The target is the tr-type G domain of translation initiation factor IF-2 from Pelagibacter ubique.

Target sequence: NRPPIVTVMGHVDHGKTSVLDVLRSANVVSGEFGGITQHIGAYQIQHESNKLTFIDTPGHAAFTEMRARGSKLTDVVVLVVAADDGVKPQTIESIKHAKAANVPIVVAINKCDLPEADPQKIKNQLLEYELIAEDLSGDTLMVEISAKNKKNLDKLVESIVLQAEILD

Starting minibinder: LLRRIERMRPYFKGTDLQEDFEQLLEAFEPVVRFKREGNDDQDEARRYYRRLDRQFRRMERRHGRGTIRARLLVVLFNLAIKFARKEIERIERQ

The predicted pose of the binder on its target:
């Protein structure tokens, strides 16, 4: 009955820190999450009636800690991909880590406010990694957001909650 | 899969997507039964697939993909359609 535990991953400068910061500053309910808060850092947010626990640690480190403990810490990975830059080496590494741990991925296509943003290109690139968007007849939720302009973050939270409840 | 989709009913109840969600269940239940019974009738499997596809396209026309609930329903249809396609492929391999 615990809130889903979420790890945010992605390539440097694609905005994973900005996403975490905006969600934390706008929605923090409690900074306490048992022993995990003391070891990894975790924050609980509440959006409407839904609670989520975000691990406030770089995503790679969260998976390393998970392997060391021999248990699953993360229920959903949020993969941040910048719409103006595309899939990059750390994006690929993040996908591999999540798949190896059998953790479902919700894609946050960030920086959709920029004129050179091309969310459809991102969706097409992710096909090579078997992340197939719903509008391409797949089962991966992909949400177009702007952390900078605080757009669609509520839809991202809702997607995370639904992913955890449906595909868990 | 069917039971997981059924658990989502409260999320769509009382919304303008409720009818389309129920039509997904009505169209998908026969596919699950078809597989459970080990049925090998290719024409029947194709009819179930076409019914799912037709309901999906109707839902898309009425609601698009503008809300997260509509996008989630698209994902549920995609999963059901993938399930039905796998049954057609199973029969074709025999």
């Amino acid at each position: 009955n615990r809130p889903p535990i979420v790890t945010v991953m992605g390539h440097v400068d694609h905005g994973k820190t900005s996403v975490l910061d905006v969600l934390r500053s706008a929605n923090v309910v409690s900074g306490e999450f048992g022993g995990i808060t003391q070891h990894i850092g975790a924050y609980q947010i509440q959006h409407e009636s839904n609670k989520l626990t975000f691990i406030d640690t770089p995503g790679h480190a969260a998976f390393t800690e998970m392997r060391a403990r021999g248990s699953k810490l993360t229920d959903v990975v949020v993969l941040v991909v910048a719409a103006d830059d595309g899939v990059k080496p750390q994006t690929i590494e993040s996908i591999k880590h999540a798949k190896a741990a059998n953790v479902p991925i919700v894609v946050a296509i960030n920086k959709c406010d920029l004129p050179e943003a091309d969310p459809q290109k991102i969706k097409n690139q992710l096909l090579e990694y078997e992340l197939i968007a719903e509008d391409l007849s797949g089962d991966t939720l992909m949400v177009e957001i702007s952390a900078k302009n605080k757009k669609n973050l509520d839809k991202l939270v809702e997607s995370i909650v639904l992913q955890a409840e449906i595909l868990d | 899969l069917l039971r997981r989709i059924e658990r989502m009913r409260p999320y769509f109840k009382g919304t303008d997507l409720q009818e389309d969600f129920e039509q997904l269940l009505e169209a998908f239940e026969p596919v699950v039964r078809f597989k459970r019974e080990g049925n090998d009738d290719q024409d029947e499997a194709r009819r179930y697939y076409r019914r799912l596809d037709r309901q999906f396209r109707r839902m898309e026309r009425r609601h698009g993909r503008g809300t997260i609930r509509a996008r989630l329903l698209v994902v549920l249809f995609n999963l059901a359609i993938k399930f039905a396609r796998k049954e057609i492929e199973r029969i074709e391999r025999q």

All structures and binding effects described here are computed predictions, and none has been measured.

## Mutant 1

Q: What does p.Met8Gln, in the binder's first helix, do to the starting design?

A: Predicted binding is reduced. Met8 rests against target Ile166, and a polar amide is probably a poorer partner for that hydrocarbon side chain. The mutant cannot be placed reliably on the target, so its contacts are unknown. The starting design remains the running best.

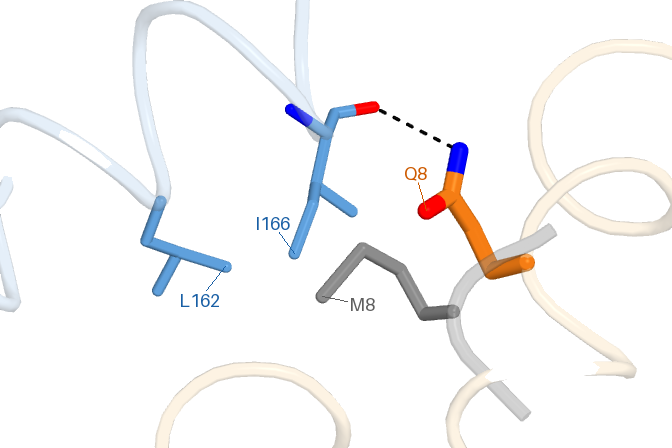
The p.Met8Gln site with target Leu162 and Ile166, showing the old side chain in gray, the new one in orange and target residues in blue. Here and below, any dashes link polar atoms that lie close in one sampled model; some don't hold up in repeat predictions, and the text doesn't count them.

## Mutant 2

Q: How does the binder fare with p.Tyr11His in helix 1 and p.Leu72Phe and p.Val74Ala in helix 4?

A: Predicted affinity increases greatly, and all three mutations enter the running best. Whereas Tyr11 has no steady partner, His11 lies against target Leu162 and Glu165 and hydrogen-bonds to the latter. Phe72 keeps leucine's contacts with target Leu162 and Ile166 while offering more nonpolar surface. Ala74 nearly loses touch with target Glu134. Positions 11 and 72 are plausible sources of the gain, but neither is isolated.

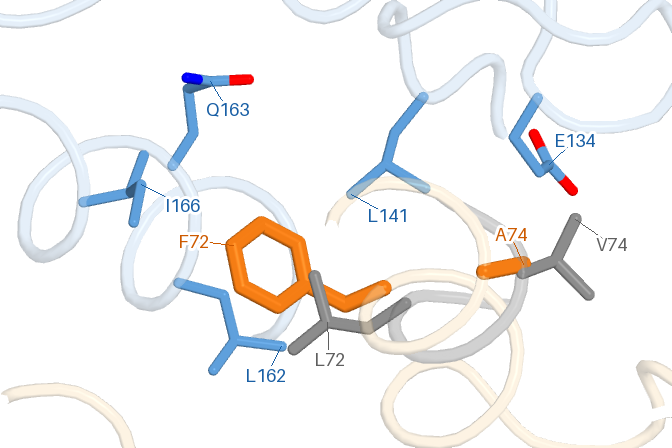
The p.Leu72Phe and p.Val74Ala sites with target Glu134, Leu141, Leu162 and Ile166.

## Mutant 3

Q: What follows from combining p.Ile5Phe, p.His11Arg, p.Gln23Glu and p.Phe72Gln?

A: Predicted binding is far weaker, and the set is dropped. In the running best, Ile5 only grazes target Ile166 and Gln23 has no steady contact, while His11 and Phe72 both cover target Leu162. Putting a polar group in place of the Phe72 ring is a likely cost, although four mutations and no trustworthy model of the complex leave the cause open.

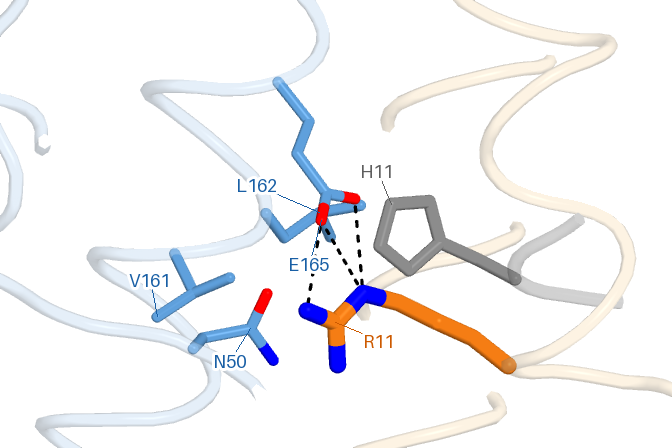
The p.His11Arg site with target Asn50, Val161, Leu162 and Glu165.

## Mutant 4

Q: What is the effect of p.Arg7Lys, p.His11Glu and p.Phe56Lys?

A: Predicted binding is essentially unchanged, so the running best stands. Binder position 7 trades a salt bridge with target Asp168 for a hydrogen bond to its backbone. Glu11 still meets target Leu162, but replaces the hydrogen bond to Glu165 with a close approach of like charges. Lys56, in helix 3, gains a hydrogen bond to target Ser137. These gains and losses may cancel.

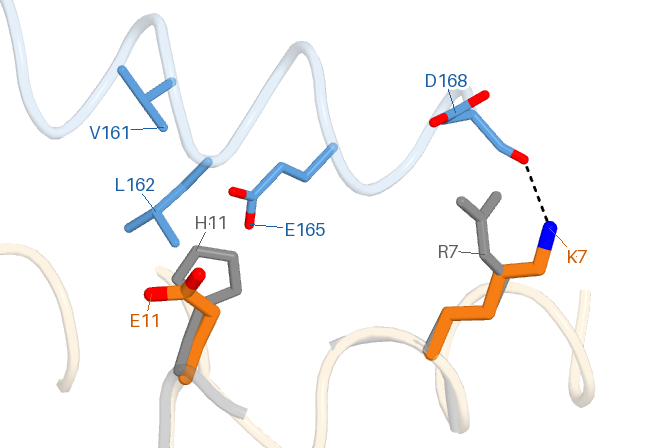
The p.His11Glu and p.Arg7Lys sites with target Leu162, Glu165 and Asp168.

## Mutant 5

Q: What happens when p.Ala74Val alone restores the starting residue?

A: The mutant is predicted to bind slightly more tightly and becomes the running best. Alanine scarcely reaches target Glu134, whereas valine sits against it. Even a charged residue such as glutamate has methylene groups to pack against, which may explain the small gain.

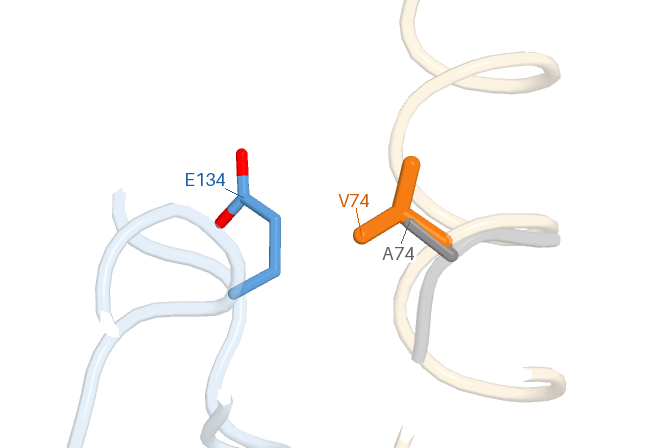
The p.Ala74Val site with target Glu134.

## Mutant 6

Q: How do p.Val32Ala, p.Arg33Ala, p.Arg69Lys and p.Val74Leu perform together?

A: They underperform in silico and are not kept. Positions 32 and 33, in helix 2, make no lasting target contact before or after, and Lys69 preserves the salt bridge to target Glu158. Leu74, though larger than valine, loses contact with target Glu134, and binder Asn78 loses its hydrogen bond to that residue's backbone. Leucine may be the wrong shape here, but the other mutations could contribute.

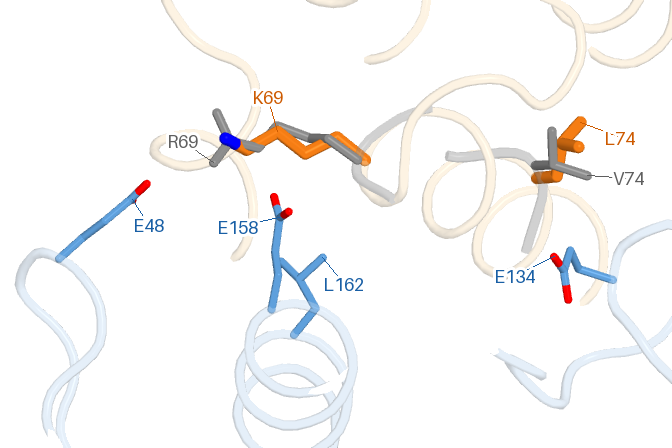
The p.Arg69Lys and p.Val74Leu sites with target Glu48, Glu134, Glu158 and Leu162.

## Mutant 7

Q: What comes of p.Arg33Glu, p.Lys35Glu, p.Val74Ala and p.Leu79Met?

A: Predicted affinity holds about level, and the running best stays. Neither charge reversal in helix 2 engages the target. Ala74 and Met79 loosen the packing on target Glu134 and Asp139, respectively, while binder Arg7 and Arg65 gain hydrogen bonds to the target backbone that may compensate.

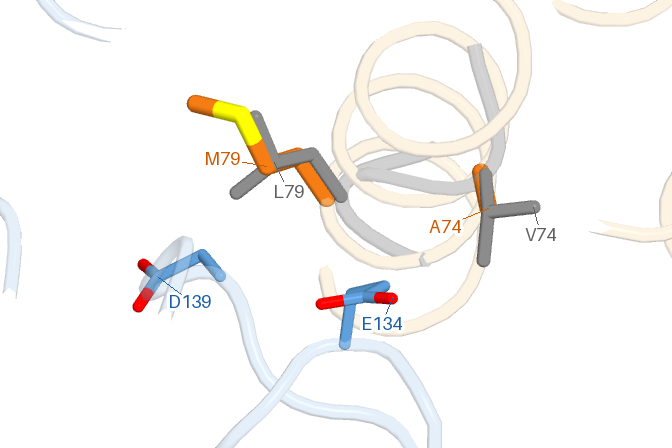
The p.Val74Ala and p.Leu79Met sites with target Glu134 and Asp139.

## Mutant 8

Q: How does a mutant carrying p.Arg7Lys, p.His11Glu and p.Arg69Lys compare?

A: Predicted binding is about the same, and nothing is carried forward. Lys7 reaches the backbone of target Asp168, Glu11 keeps histidine's packing but not its hydrogen bond, and Lys69 loses the salt bridge to target Glu158. Neither lost polar contact appears essential.

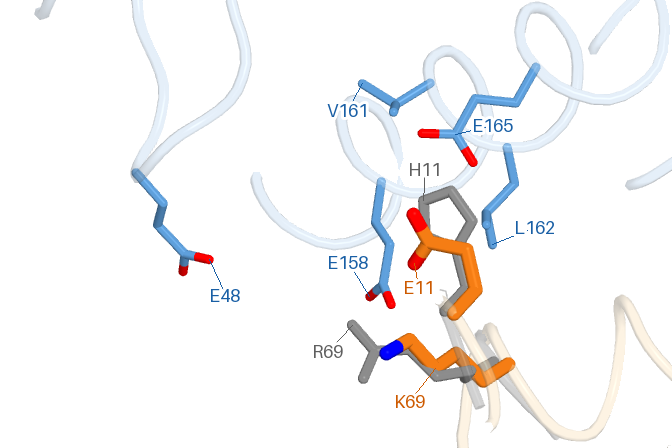
The p.His11Glu and p.Arg69Lys sites with target Glu158, Leu162 and Glu165.

## Mutant 9

Q: What does p.Arg7Lys do by itself?

A: It leaves predicted binding effectively unchanged and is not adopted. Arg7 brushes target Glu165, while Lys7 hydrogen-bonds to the backbone of target Glu165 and Asp168. Bonds so near the end of the target chain may add little because they compete with water.

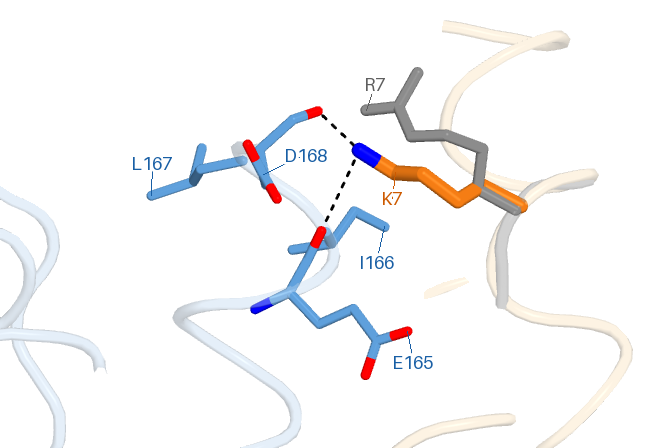
The p.Arg7Lys site with target Glu165, Ile166, Leu167 and Asp168.

## Mutant 10

Q: What is the result of p.Leu79Lys in helix 4?

A: Predicted affinity decreases, so Leu79 stays. Both side chains lie against target Asp139, and lysine adds a salt bridge to it. That pairing may not repay the cost of stripping water from the charges. Binder His11 also loses its hydrogen bond to target Glu165.

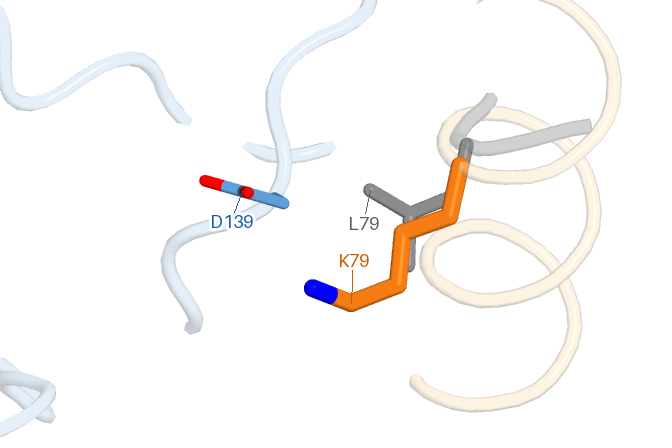
The p.Leu79Lys site with target Asp139.

## Mutant 11

Q: How does the current running best respond to p.Met8Gln?

A: Predicted binding is weaker, and Met8 is retained. Methionine spans target Leu162, Glu165 and Ile166, whereas glutamine offers only a hydrogen bond to the backbone of target Glu165. As in mutant 1, the result suggests that this site prefers nonpolar packing.

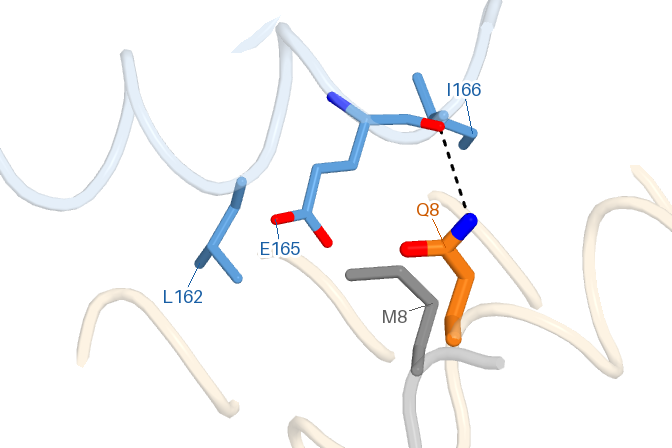
The p.Met8Gln site with target Leu162, Glu165 and Ile166.

## Mutant 12

Q: What if p.Met8Gln comes with p.Gln23Glu and p.Val74Ala?

A: This mutant underperforms the running best in silico and is set aside. Gln8 only skims target Glu165 and Ile166, Ala74 pulls back from target Glu134, and position 23 remains out of contact. Binder Arg65 gains a salt bridge to target Glu134, while Arg69 loses its own to target Glu158. The decline agrees with the single mutations at positions 8 and 74.

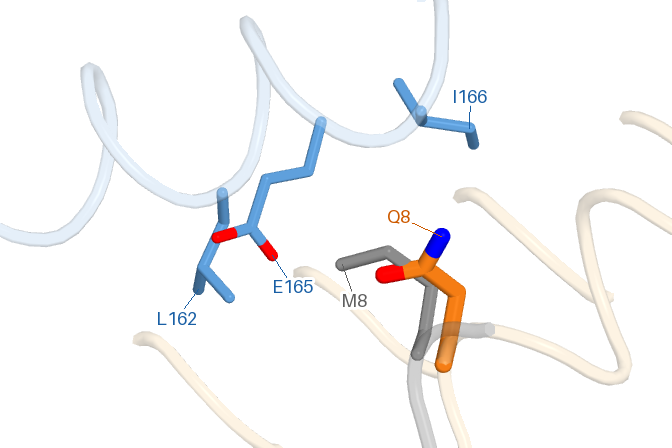
The p.Met8Gln site beside target Leu162, Glu165 and Ile166.

## Mutant 13

Q: What do p.His11Glu, p.Asp16Pro, p.Phe56Lys and p.Leu79Met do together?

A: Predicted binding is improved, and all four join the running best. Glu11 stays against target Leu162 and Glu165 despite the like charge. Lys56 adds a hydrogen bond to target Ser137, Met79 lightly touches target Asp139 and Ile166, and binder Arg4 and Arg7 gain bonds to the target backbone. Pro16 has no steady target contact but might stiffen its loop. The other three mutations have each appeared in neutral combinations, and the contacts do not settle the source of the gain.

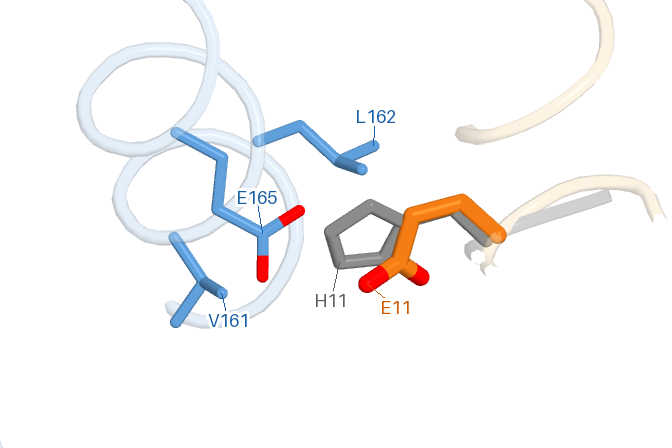
The p.His11Glu site with target Val161, Leu162 and Glu165.

## Mutant 14

Q: What is the outcome of p.Met8Gln, p.Glu11His and p.Arg69Lys?

A: The mutant is predicted to bind more weakly, leaving the running best in place. His11 recovers its hydrogen bond to target Glu165, but Gln8 keeps only the contact with target Ile166, and Lys69 gives up the salt bridge to target Glu158. Gln8 is the leading suspect, given its effect alone.

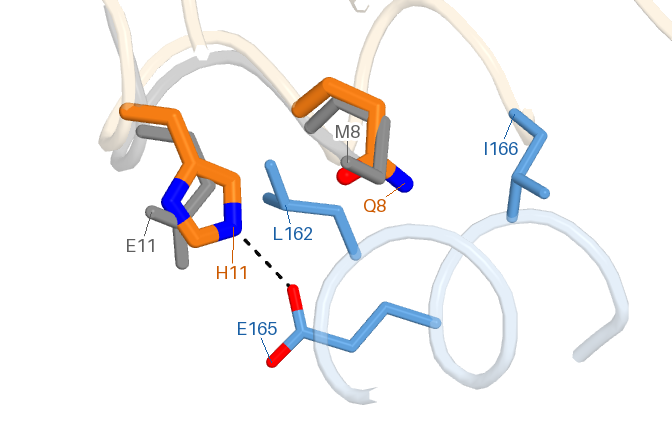
The p.Glu11His and p.Met8Gln sites with target Leu162, Glu165 and Ile166.

## Mutant 15

Q: How does the binder respond to p.Arg4Lys, p.Phe72Tyr and p.Val74Ala?

A: Predicted affinity decreases sharply, and none is kept. Lys4 loses arginine's hydrogen bond to the backbone of target Ile166 and its contact with Asp168. Tyr72 still meets target Leu141 and Leu162 but exchanges Ile166 for Gln163, perhaps because its hydroxyl is poorly suited to the nonpolar patch. Ala74 again barely reaches target Glu134, but its isolated effect is slight, which points toward the other two mutations.

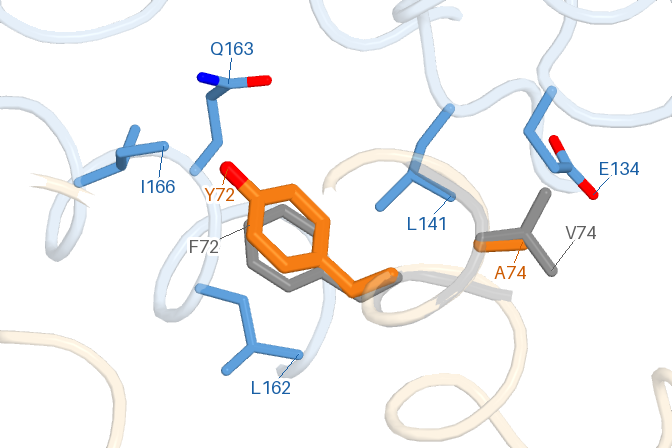
The p.Phe72Tyr and p.Val74Ala sites with target Glu134, Leu141, Leu162, Gln163 and Ile166.

## Mutant 16

Q: What does p.Met8Arg do?

A: Predicted binding is reduced, so Met8 remains. Arg8 forms a salt bridge with target Glu165 and hydrogen-bonds to the backbone of target Leu162 and Glu165, but it loses methionine's packing on Ile166. As with glutamine, polar contacts seem an inadequate substitute for a nonpolar side chain here.

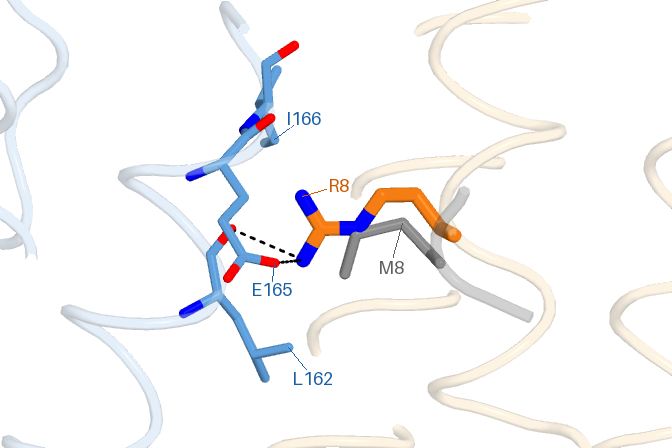
The p.Met8Arg site with target Leu162, Glu165 and Ile166.

## Mutant 17

Q: What is the effect of p.Val75Asn in helix 4?

A: Predicted binding is much weaker, and Val75 is retained. Valine nestles against target Asp139 and Leu141. Asparagine is similar in size but polar and less suited to a helix, so it may disturb both packing and fold. Its own contacts are unknown because the modelled complex is too uncertain.

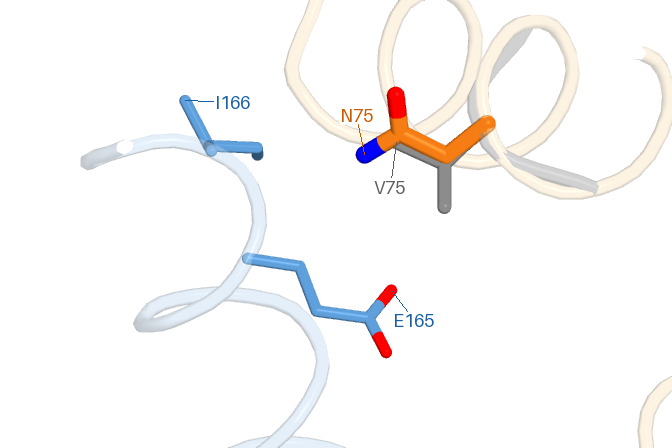
The p.Val75Asn site, with the old binder laid onto the new pose and target Glu165 and Ile166 drawn.

## What the predictions favor

The overall best is mutant 13, which has a confidently modelled interface and is predicted to bind far more tightly than the start. Its net mutations are p.Tyr11Glu, p.Asp16Pro, p.Phe56Lys, p.Leu72Phe and p.Leu79Met.

Final sequence: LLRRIERMRPEFKGTPLQEDFEQLLEAFEPVVRFKREGNDDQDEARRYYRRLDRQKRRMERRHGRGTIRARFLVVLFNMAIKFARKEIERIERQ

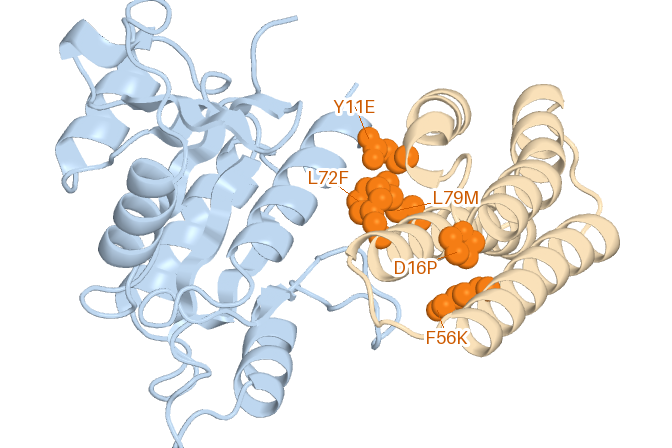
The final complex, with the target in pale blue, the binder in pale orange and side chains that differ from the start as orange spheres.

The predictions favor nonpolar side chains from binder helices 1 and 4 over target Leu141, Leu162 and Ile166. Met8 and Val75 have the clearest support, from single mutations, while the case for Phe72 rests on combinations. Valine at position 74 adds a small predicted benefit against target Glu134.

Around this core, the models place Arg65 and Arg71 in salt bridges with target Glu134, and Arg69 with target Glu158. Arg4 and Asn78 hydrogen-bond to the target backbone, and Lys56 to target Ser137, though none of these is tested alone. Position 7 accepts arginine or lysine. In combinations, position 11 accepts histidine or glutamate, and position 79 leucine or methionine.

The predictions disfavor polar replacements at binder positions 8 and 75, and probably 72, as well as lysine at 79. They favor keeping those side chains nonpolar even when a replacement offers a new hydrogen bond or salt bridge.